Tuning a nanobody against a Bacteroidota arginyl-tRNA synthetase

A lysine on a helix of the target, arginyl-tRNA synthetase from Bacteroidota, stands out at this site. The starting nanobody meets it with a tryptophan for packing, a serine for hydrogen bonding and a glutamate for charge pairing. All structures and binding effects described here are computed, not measured.

Target sequence: MLLNISYNDIKQKKEIDKLVGKPFSIKERLKMGGIGSEKLIISSASVNIRNLLLLDNNINKCNIELRPKGIIVFFRSLLETYGLIIPYFKLKIYKGKAEEYSIYKDSFYIKVLADKKSIHKFFKKIIKNRLENILPSIDE

Starting nanobody: QVQLQESGGGLVQAGGSLRLSCAASGSDVSKVDVTWYRQAPGKQREWVATMFVDMDPLYASSVEGRFTLSRDNAKNTVYLQMNSLKPEDTAVYYCNLIQNGRNYWGQGTQVTVSS

The predicted pose of the binder on its target:
Amino acid sequence: MLLNISYNDIKQKKEIDKLVGKPFSIKERLKMGGIGSEKLIISSASVNIRNLLLLDNNINKCNIELRPKGIIVFFRSLLETYGLIIPYFKLKIYKGKAEEYSIYKDSFYIKVLADKKSIHKFFKKIIKNRLENILPSIDE
Amino acid sequence: QVQLQESGGGLVQAGGSLRLSCAASGSDVSKVDVTWYRQAPGKQREWVATMFVDMDPLYASSVEGRFTLSRDNAKNTVYLQMNSLKPEDTAVYYCNLIQNGRNYWGQGTQVTVSS
Repeated sequence: MLLNISYNDIKQKKEIDKLVGKPFSIKERLKMGGIGSEKLIISSASVNIRNLLLLDNNINKCNIELRPKGIIVFFRSLLETYGLIIPYFKLKIYKGKAEEYSIYKDSFYIKVLADKKSIHKFFKKIIKNRLENILPSIDE
Repeated sequence: QVQLQESGGGLVQAGGSLRLSCAASGSDVSKVDVTWYRQAPGKQREWVATMFVDMDPLYASSVEGRFTLSRDNAKNTVYLQMNSLKPEDTAVYYCNLIQNGRNYWGQGTQVTVSS
């Protein structure tokens, strides 16, 4: 789900919380060593996201927030903030070309450069949290 | 037809070591992610470790530093080296892979760690 989250919409916030869980508590964030990524450079994106990024000539960057049941990928377009809301059961992450990660939710995707060890560490945290929270069916 | 066969389980004293094998047929272990899960009596199956194609292996927090994954492509086999075993590691261990959107599981191998 790709949303414009620039405005304090209580109904939208509740819907996001239903999909990916409420924000981690302060105690949980400390135990996890933080829940947000550094600024990530976007190398590629699906059409809907790319069209929003093209409106803002000097910003191809995003951040990722961890939630109990998924992630949110934030980016800006023309002073507005957009979020790609991804529950863990919809989340696919691939390490494609060297020094790049791809994040998919159905037909939406964002690919980011991973040219720092801190970025690899954060993606390992996402993948580990997903694996610990999603149990595959025995008979699928 | 993808088939997985676990082996190498057994009874071991706490502090000991075992090496589990997951031999595959009908799938190339060098081209798919292979995952170990375990299930203790009366508990839900839990993730242990994943051997990825494109990145370093990842381990559950409860086993990190004690368990190590490796792969032998010639034998089409993934290994789980389990060191410093604890009674809490007692479980049936299963290997799993996903190919074409479908999960494949072995029958499991029993690991029992005595105190």

Numbering runs sequentially along each chain, without an antibody scheme. The lysine is target K128, and its partners are binder framework residues W47, S61 and E64. The binder's CDR2 loop covers target K124 and I127 on the same helix, while CDR3 meets the target loop from P136 to E140. Each mutant is made from, and compared with, the incumbent, the best design so far. All replacements are in the binder.

1. Do D to S at position 56 and N to D at position 103 impair binding? Result: Yes, predicted binding is impaired, and the incumbent stays. Binder D56 has a salt bridge to target K124, and binder N103 hydrogen-bonds to target E140. The mutant cannot be placed reliably. Removing a charge pair and setting an acid beside E140 could both hurt, but their effects cannot be separated.

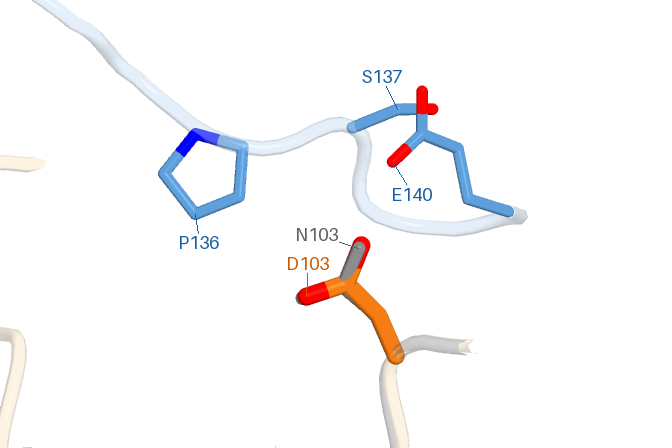
N to D at position 103, overlaid on the incumbent's pose, with the old side chain gray, the new one orange and target P136, S137 and E140 blue. Each close-up shows one of several predicted models, with close polar atoms joined by dashes; some don't hold up in repeat predictions, and the text doesn't count them.

2. Do F to Y at position 52 and D to Y at position 54 improve complementarity with the target? Result: No, modelled binding worsens, and the pair is dropped. In the incumbent's CDR2, F52 rests against target I127 and D54 grazes target K95. The mutant has no dependable pose, so contacts cannot show which tyrosine is responsible.

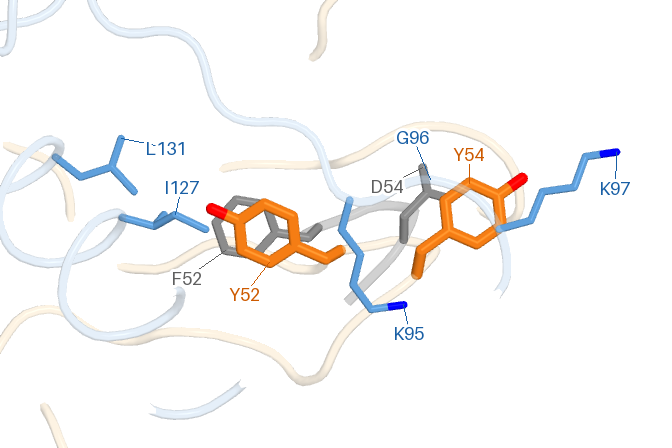
F to Y at position 52 and D to Y at position 54, with target K95, G96, K97, I127 and L131.

3. Is I to K at position 98 worth making? Result: Probably, yes. A gain in binding is predicted, and this mutant becomes the incumbent. Neither side chain at this CDR3 position holds a steady contact with the target. Elsewhere, binder N103 takes over from W105 in hydrogen-bonding to the backbone of target S137, and binder R45 and W105 leave target I138. These shifts do not clearly explain the gain.

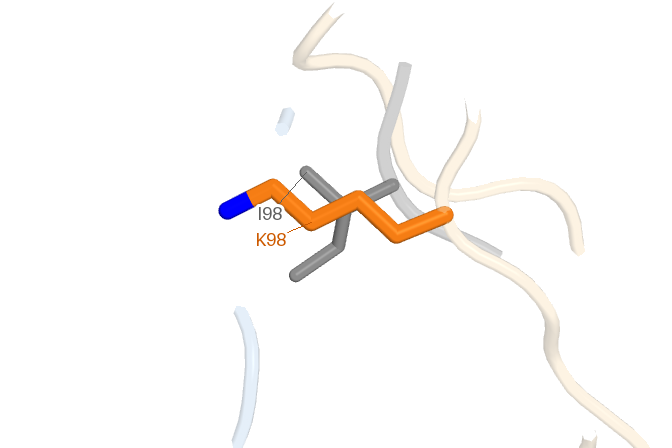
I to K at position 98, with no target residue near enough to draw.

4. Do D to E at position 54 and N to S at position 103 impair binding? Result: No, they improve predicted binding, and both enter the incumbent. Position 54 trades a backbone hydrogen bond to target K95 for glancing contact with K95 and K97. Position 103 loses its hydrogen bond to target S137 and only brushes S137 and E140. However, binder K98 gains a salt bridge to target E140, and binder R45 settles against target P136. The smaller serine may make room for the lysine, though neither replacement is tested alone.

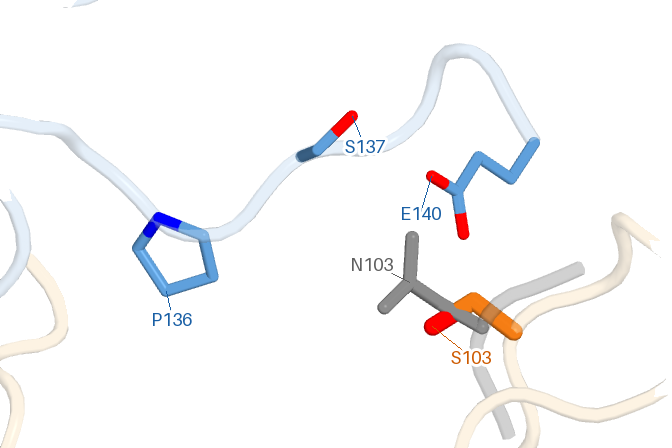
N to S at position 103, with target P136, S137 and E140.

5. Does K to F at position 98 improve complementarity at the interface? Result: No, computed binding worsens greatly, and K98 stays. The lysine lies against target E140 and pairs with its charge, whereas the mutant finds no reliable pose. A rigid, uncharged ring probably suits this acidic neighbourhood poorly.

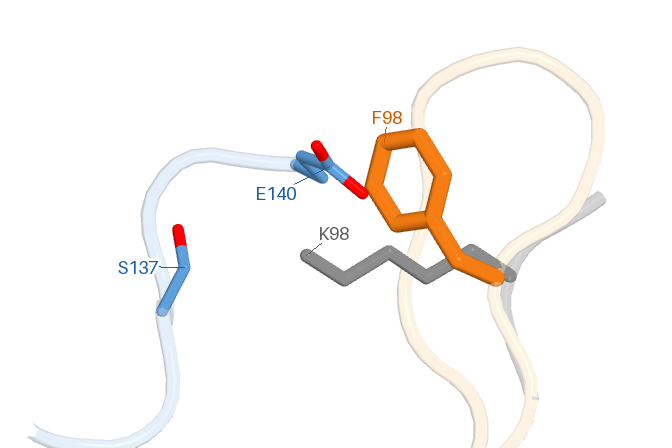
K to F at position 98, overlaid on the incumbent's pose, with target S137 and E140.

6. Are F to Y at position 52 and E to D at position 54 worth making? Result: Probably not; binding is predicted to fall sharply, and neither is kept. Binder F52 packs against target I127, but Y52 only skims I127 and L131. The shorter acid at position 54 keeps faint contact with target K95 and loses K97. A hydroxyl may be unwelcome on the helix's nonpolar patch, which would also fit mutant 2, but both mutants change position 54 too.

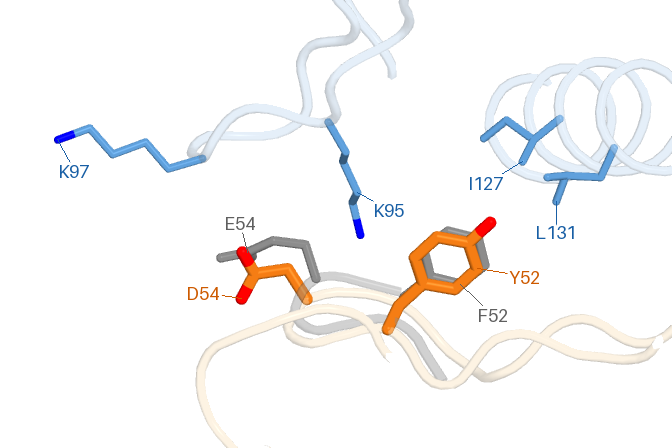
F to Y at position 52 and E to D at position 54, with target K95, K97, I127 and L131.

7. Does S to F at position 103 impair binding? Result: Yes, binding is predicted to weaken, so S103 remains. The ring packs against target P136 and E140, where serine makes only light contact with the loop. Yet binder K98 loses its salt bridge to E140, and binder S61 loses its hydrogen bond to target E132. The added packing apparently fails to repay these polar losses.

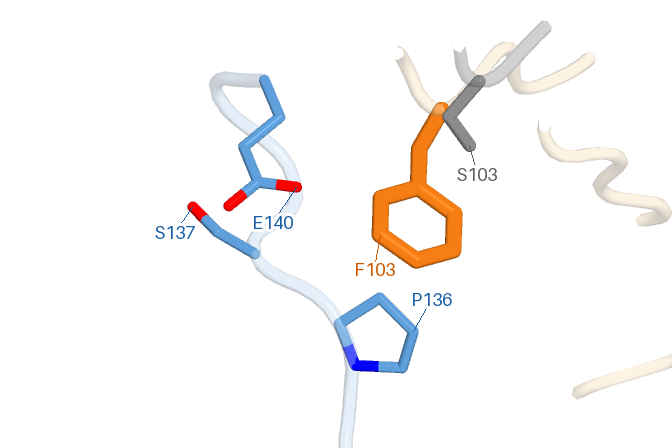
S to F at position 103, with target P136, S137 and E140.

8. Does K to I at position 98 improve the fit to the target? Result: No, modelled binding worsens, and the incumbent holds. Restoring the starting isoleucine removes both the packing and the salt bridge with target E140, and supplies no lasting contact in return. This agrees with mutant 3, now with different residues at positions 54 and 103.

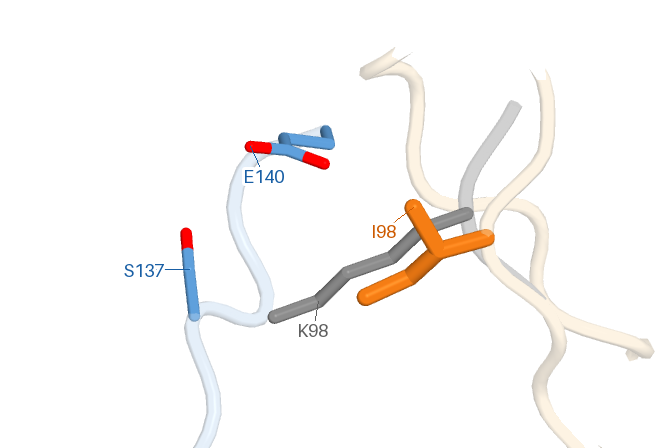
K to I at position 98, with target S137 and E140.

9. Is N to G at position 100 worth making? Result: Not for binding; about the same strength is expected, and N100 stays. Neither residue at this CDR3 position engages the target steadily, which probably explains why removing the side chain matters little.

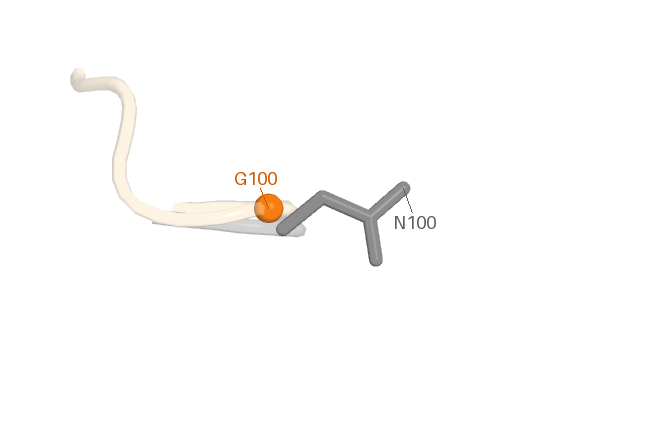
N to G at position 100, with no target residue near enough to draw.

10. Does K to L at position 98 impair binding? Result: Yes, predicted binding is impaired, and lysine is retained. Leucine gives up the contact with target E140, and binder M55 also loses its packing against target K124. Along with phenylalanine and isoleucine, it suggests that hydrophobic bulk cannot stand in for a flexible, positive side chain here.

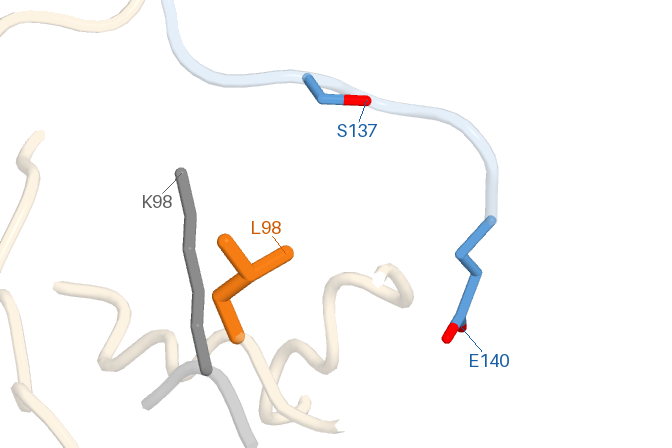
K to L at position 98, with target S137 and E140.

11. Does T to Q at position 50 improve complementarity? Result: No, computed binding worsens, and T50 stays. This CDR2 threonine only just reaches target L131, while glutamine packs against it. Closer contact need not help: pressing a polar amide against leucine may cost hydration without offering a hydrogen bond.

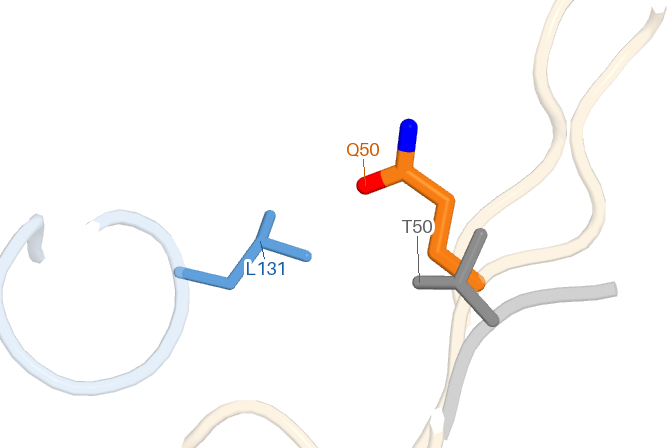
T to Q at position 50, with target L131.

12. Are E to L at position 54 and L to V at position 58 worth making? Result: Not for binding; little change is expected, and neither is carried forward. Binder L54 packs against target G96 and K97 and makes a backbone hydrogen bond to K95. Binder V58 keeps target K124 but exchanges I127 for K128. The salt bridge from binder K98 to target E140 disappears. Gains and losses may cancel.

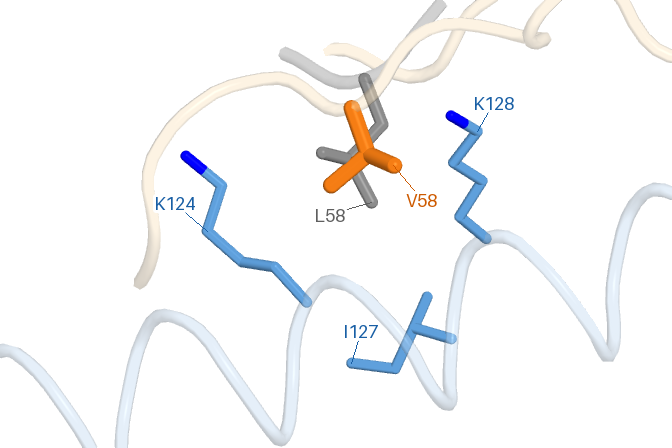
L to V at position 58, with target K124, I127 and K128.

13. Does T to V at position 50 impair binding? Result: Yes, modelled binding weakens, and the incumbent stands. Valine, like threonine, only grazes target L131, and binder M55 gains packing against target K95. The contacts do not explain the loss. Since glutamine also fares worse, threonine's small size and hydroxyl may together support the binder's local structure.

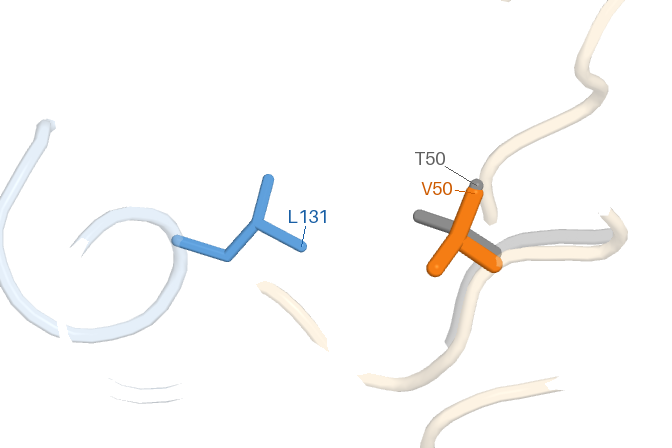
T to V at position 50, with target L131.

14. Does E to Y at position 54 improve complementarity at the interface? Result: Yes, predicted binding improves, and this mutant becomes the incumbent. Where glutamate only brushes target K95 and K97, tyrosine lies against K95, G96 and K97. Binder M55 also gains contact with K95. A broad ring plausibly suits the exposed glycine backbone and the lysines' hydrocarbon stems better than an acid that forms no salt bridge. This also casts further suspicion on Y52 in mutant 2, although the background differs.

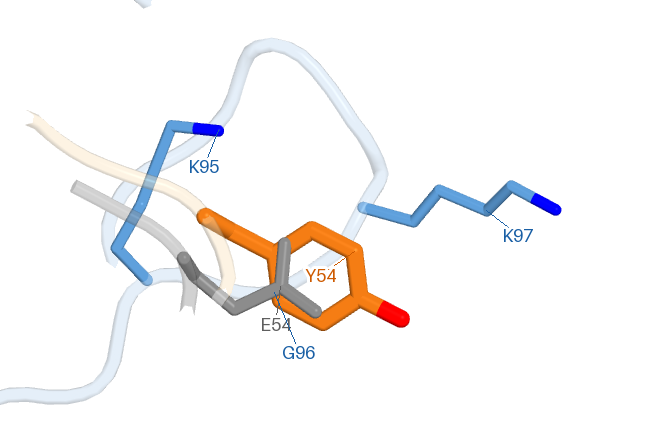
E to Y at position 54, with target K95, G96 and K97.

15. Is Y to S at position 54 worth making? Result: Probably not; binding is predicted to fall, and Y54 stays. Serine keeps only a slight touch on target K95, and binder M55 loses its packing there. Both side chains carry a hydroxyl, so tyrosine's advantage probably comes from the ring's reach and surface.

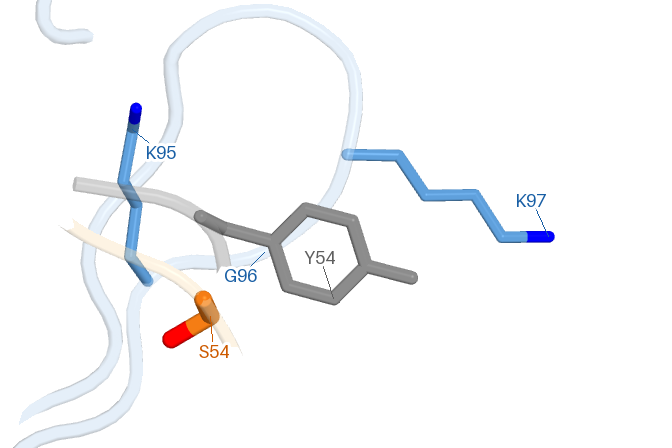
Y to S at position 54, with target K95, G96 and K97.

16. Do L to R at position 58 and Y to E at position 59 impair binding? Result: Yes, predicted binding is severely impaired, and both are discarded. In the incumbent, L58 rests on target K124 and I127, and the backbone of binder Y59 hydrogen-bonds to target K128. The mutant's placement is uncertain. Arginine may be repelled by the lysines, and losing the tyrosine ring may unsettle CDR2, but neither effect is isolated.

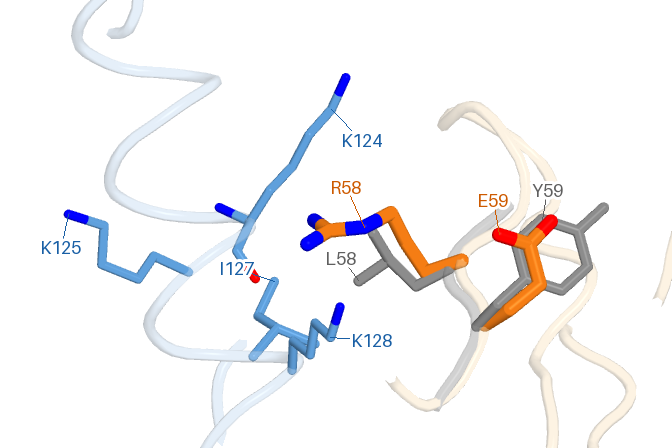
L to R at position 58 and Y to E at position 59, overlaid on the incumbent's pose, with target K124, K125, I127 and K128.

The best design overall is mutant 14. Relative to the start, it carries D to Y at position 54, I to K at position 98 and N to S at position 103. Its predicted binding is far better than the start's, and its interface is modelled with moderate confidence.

Final nanobody: QVQLQESGGGLVQAGGSLRLSCAASGSDVSKVDVTWYRQAPGKQREWVATMFVYMDPLYASSVEGRFTLSRDNAKNTVYLQMNSLKPEDTAVYYCNLKQNGRSYWGQGTQVTVSS

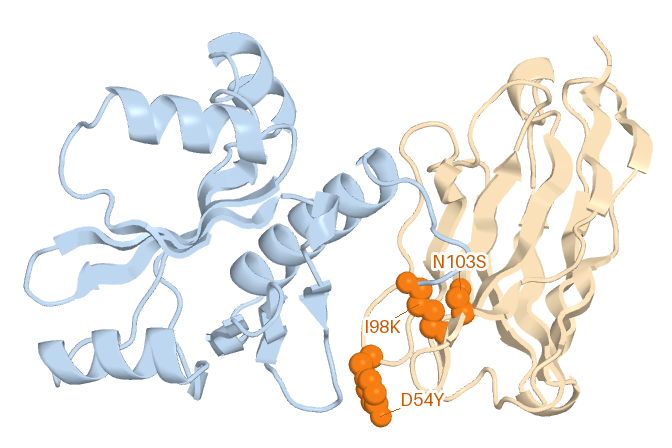
The whole final complex, with the target pale blue, the binder pale orange and the side chains that differ from the start as orange spheres.

The predictions favor a binder that meets the target helix with nonpolar packing flanked by polar partners. Binder W47 covers target K128, L131 and E132, while binder M55 and L58 cover target K124 and I127. The binder's acids D56 and E64 pair with target K124 and K128 respectively, and its S61 and Y59 backbone add hydrogen bonds. Beyond the helix, binder Y37, R45 and W105 gather on target P136, with binder Q44 on target L135. Many of these positions are never varied, so their support is structural only.

Among the replacements, the predictions favor tyrosine at position 54 for the target loop from K95 to K97, threonine at 50 and a small serine over phenylalanine at 103. They also favor lysine at 98, although its salt bridge to target E140 comes and goes and is not among the final design's contacts. They discourage hydrophobic residues at 98 and serine at 54. On the weaker evidence of paired replacements, they also discourage tyrosine at 52, removing the acid at 56 while adding one at 103, and arginine at 58 with glutamate at 59.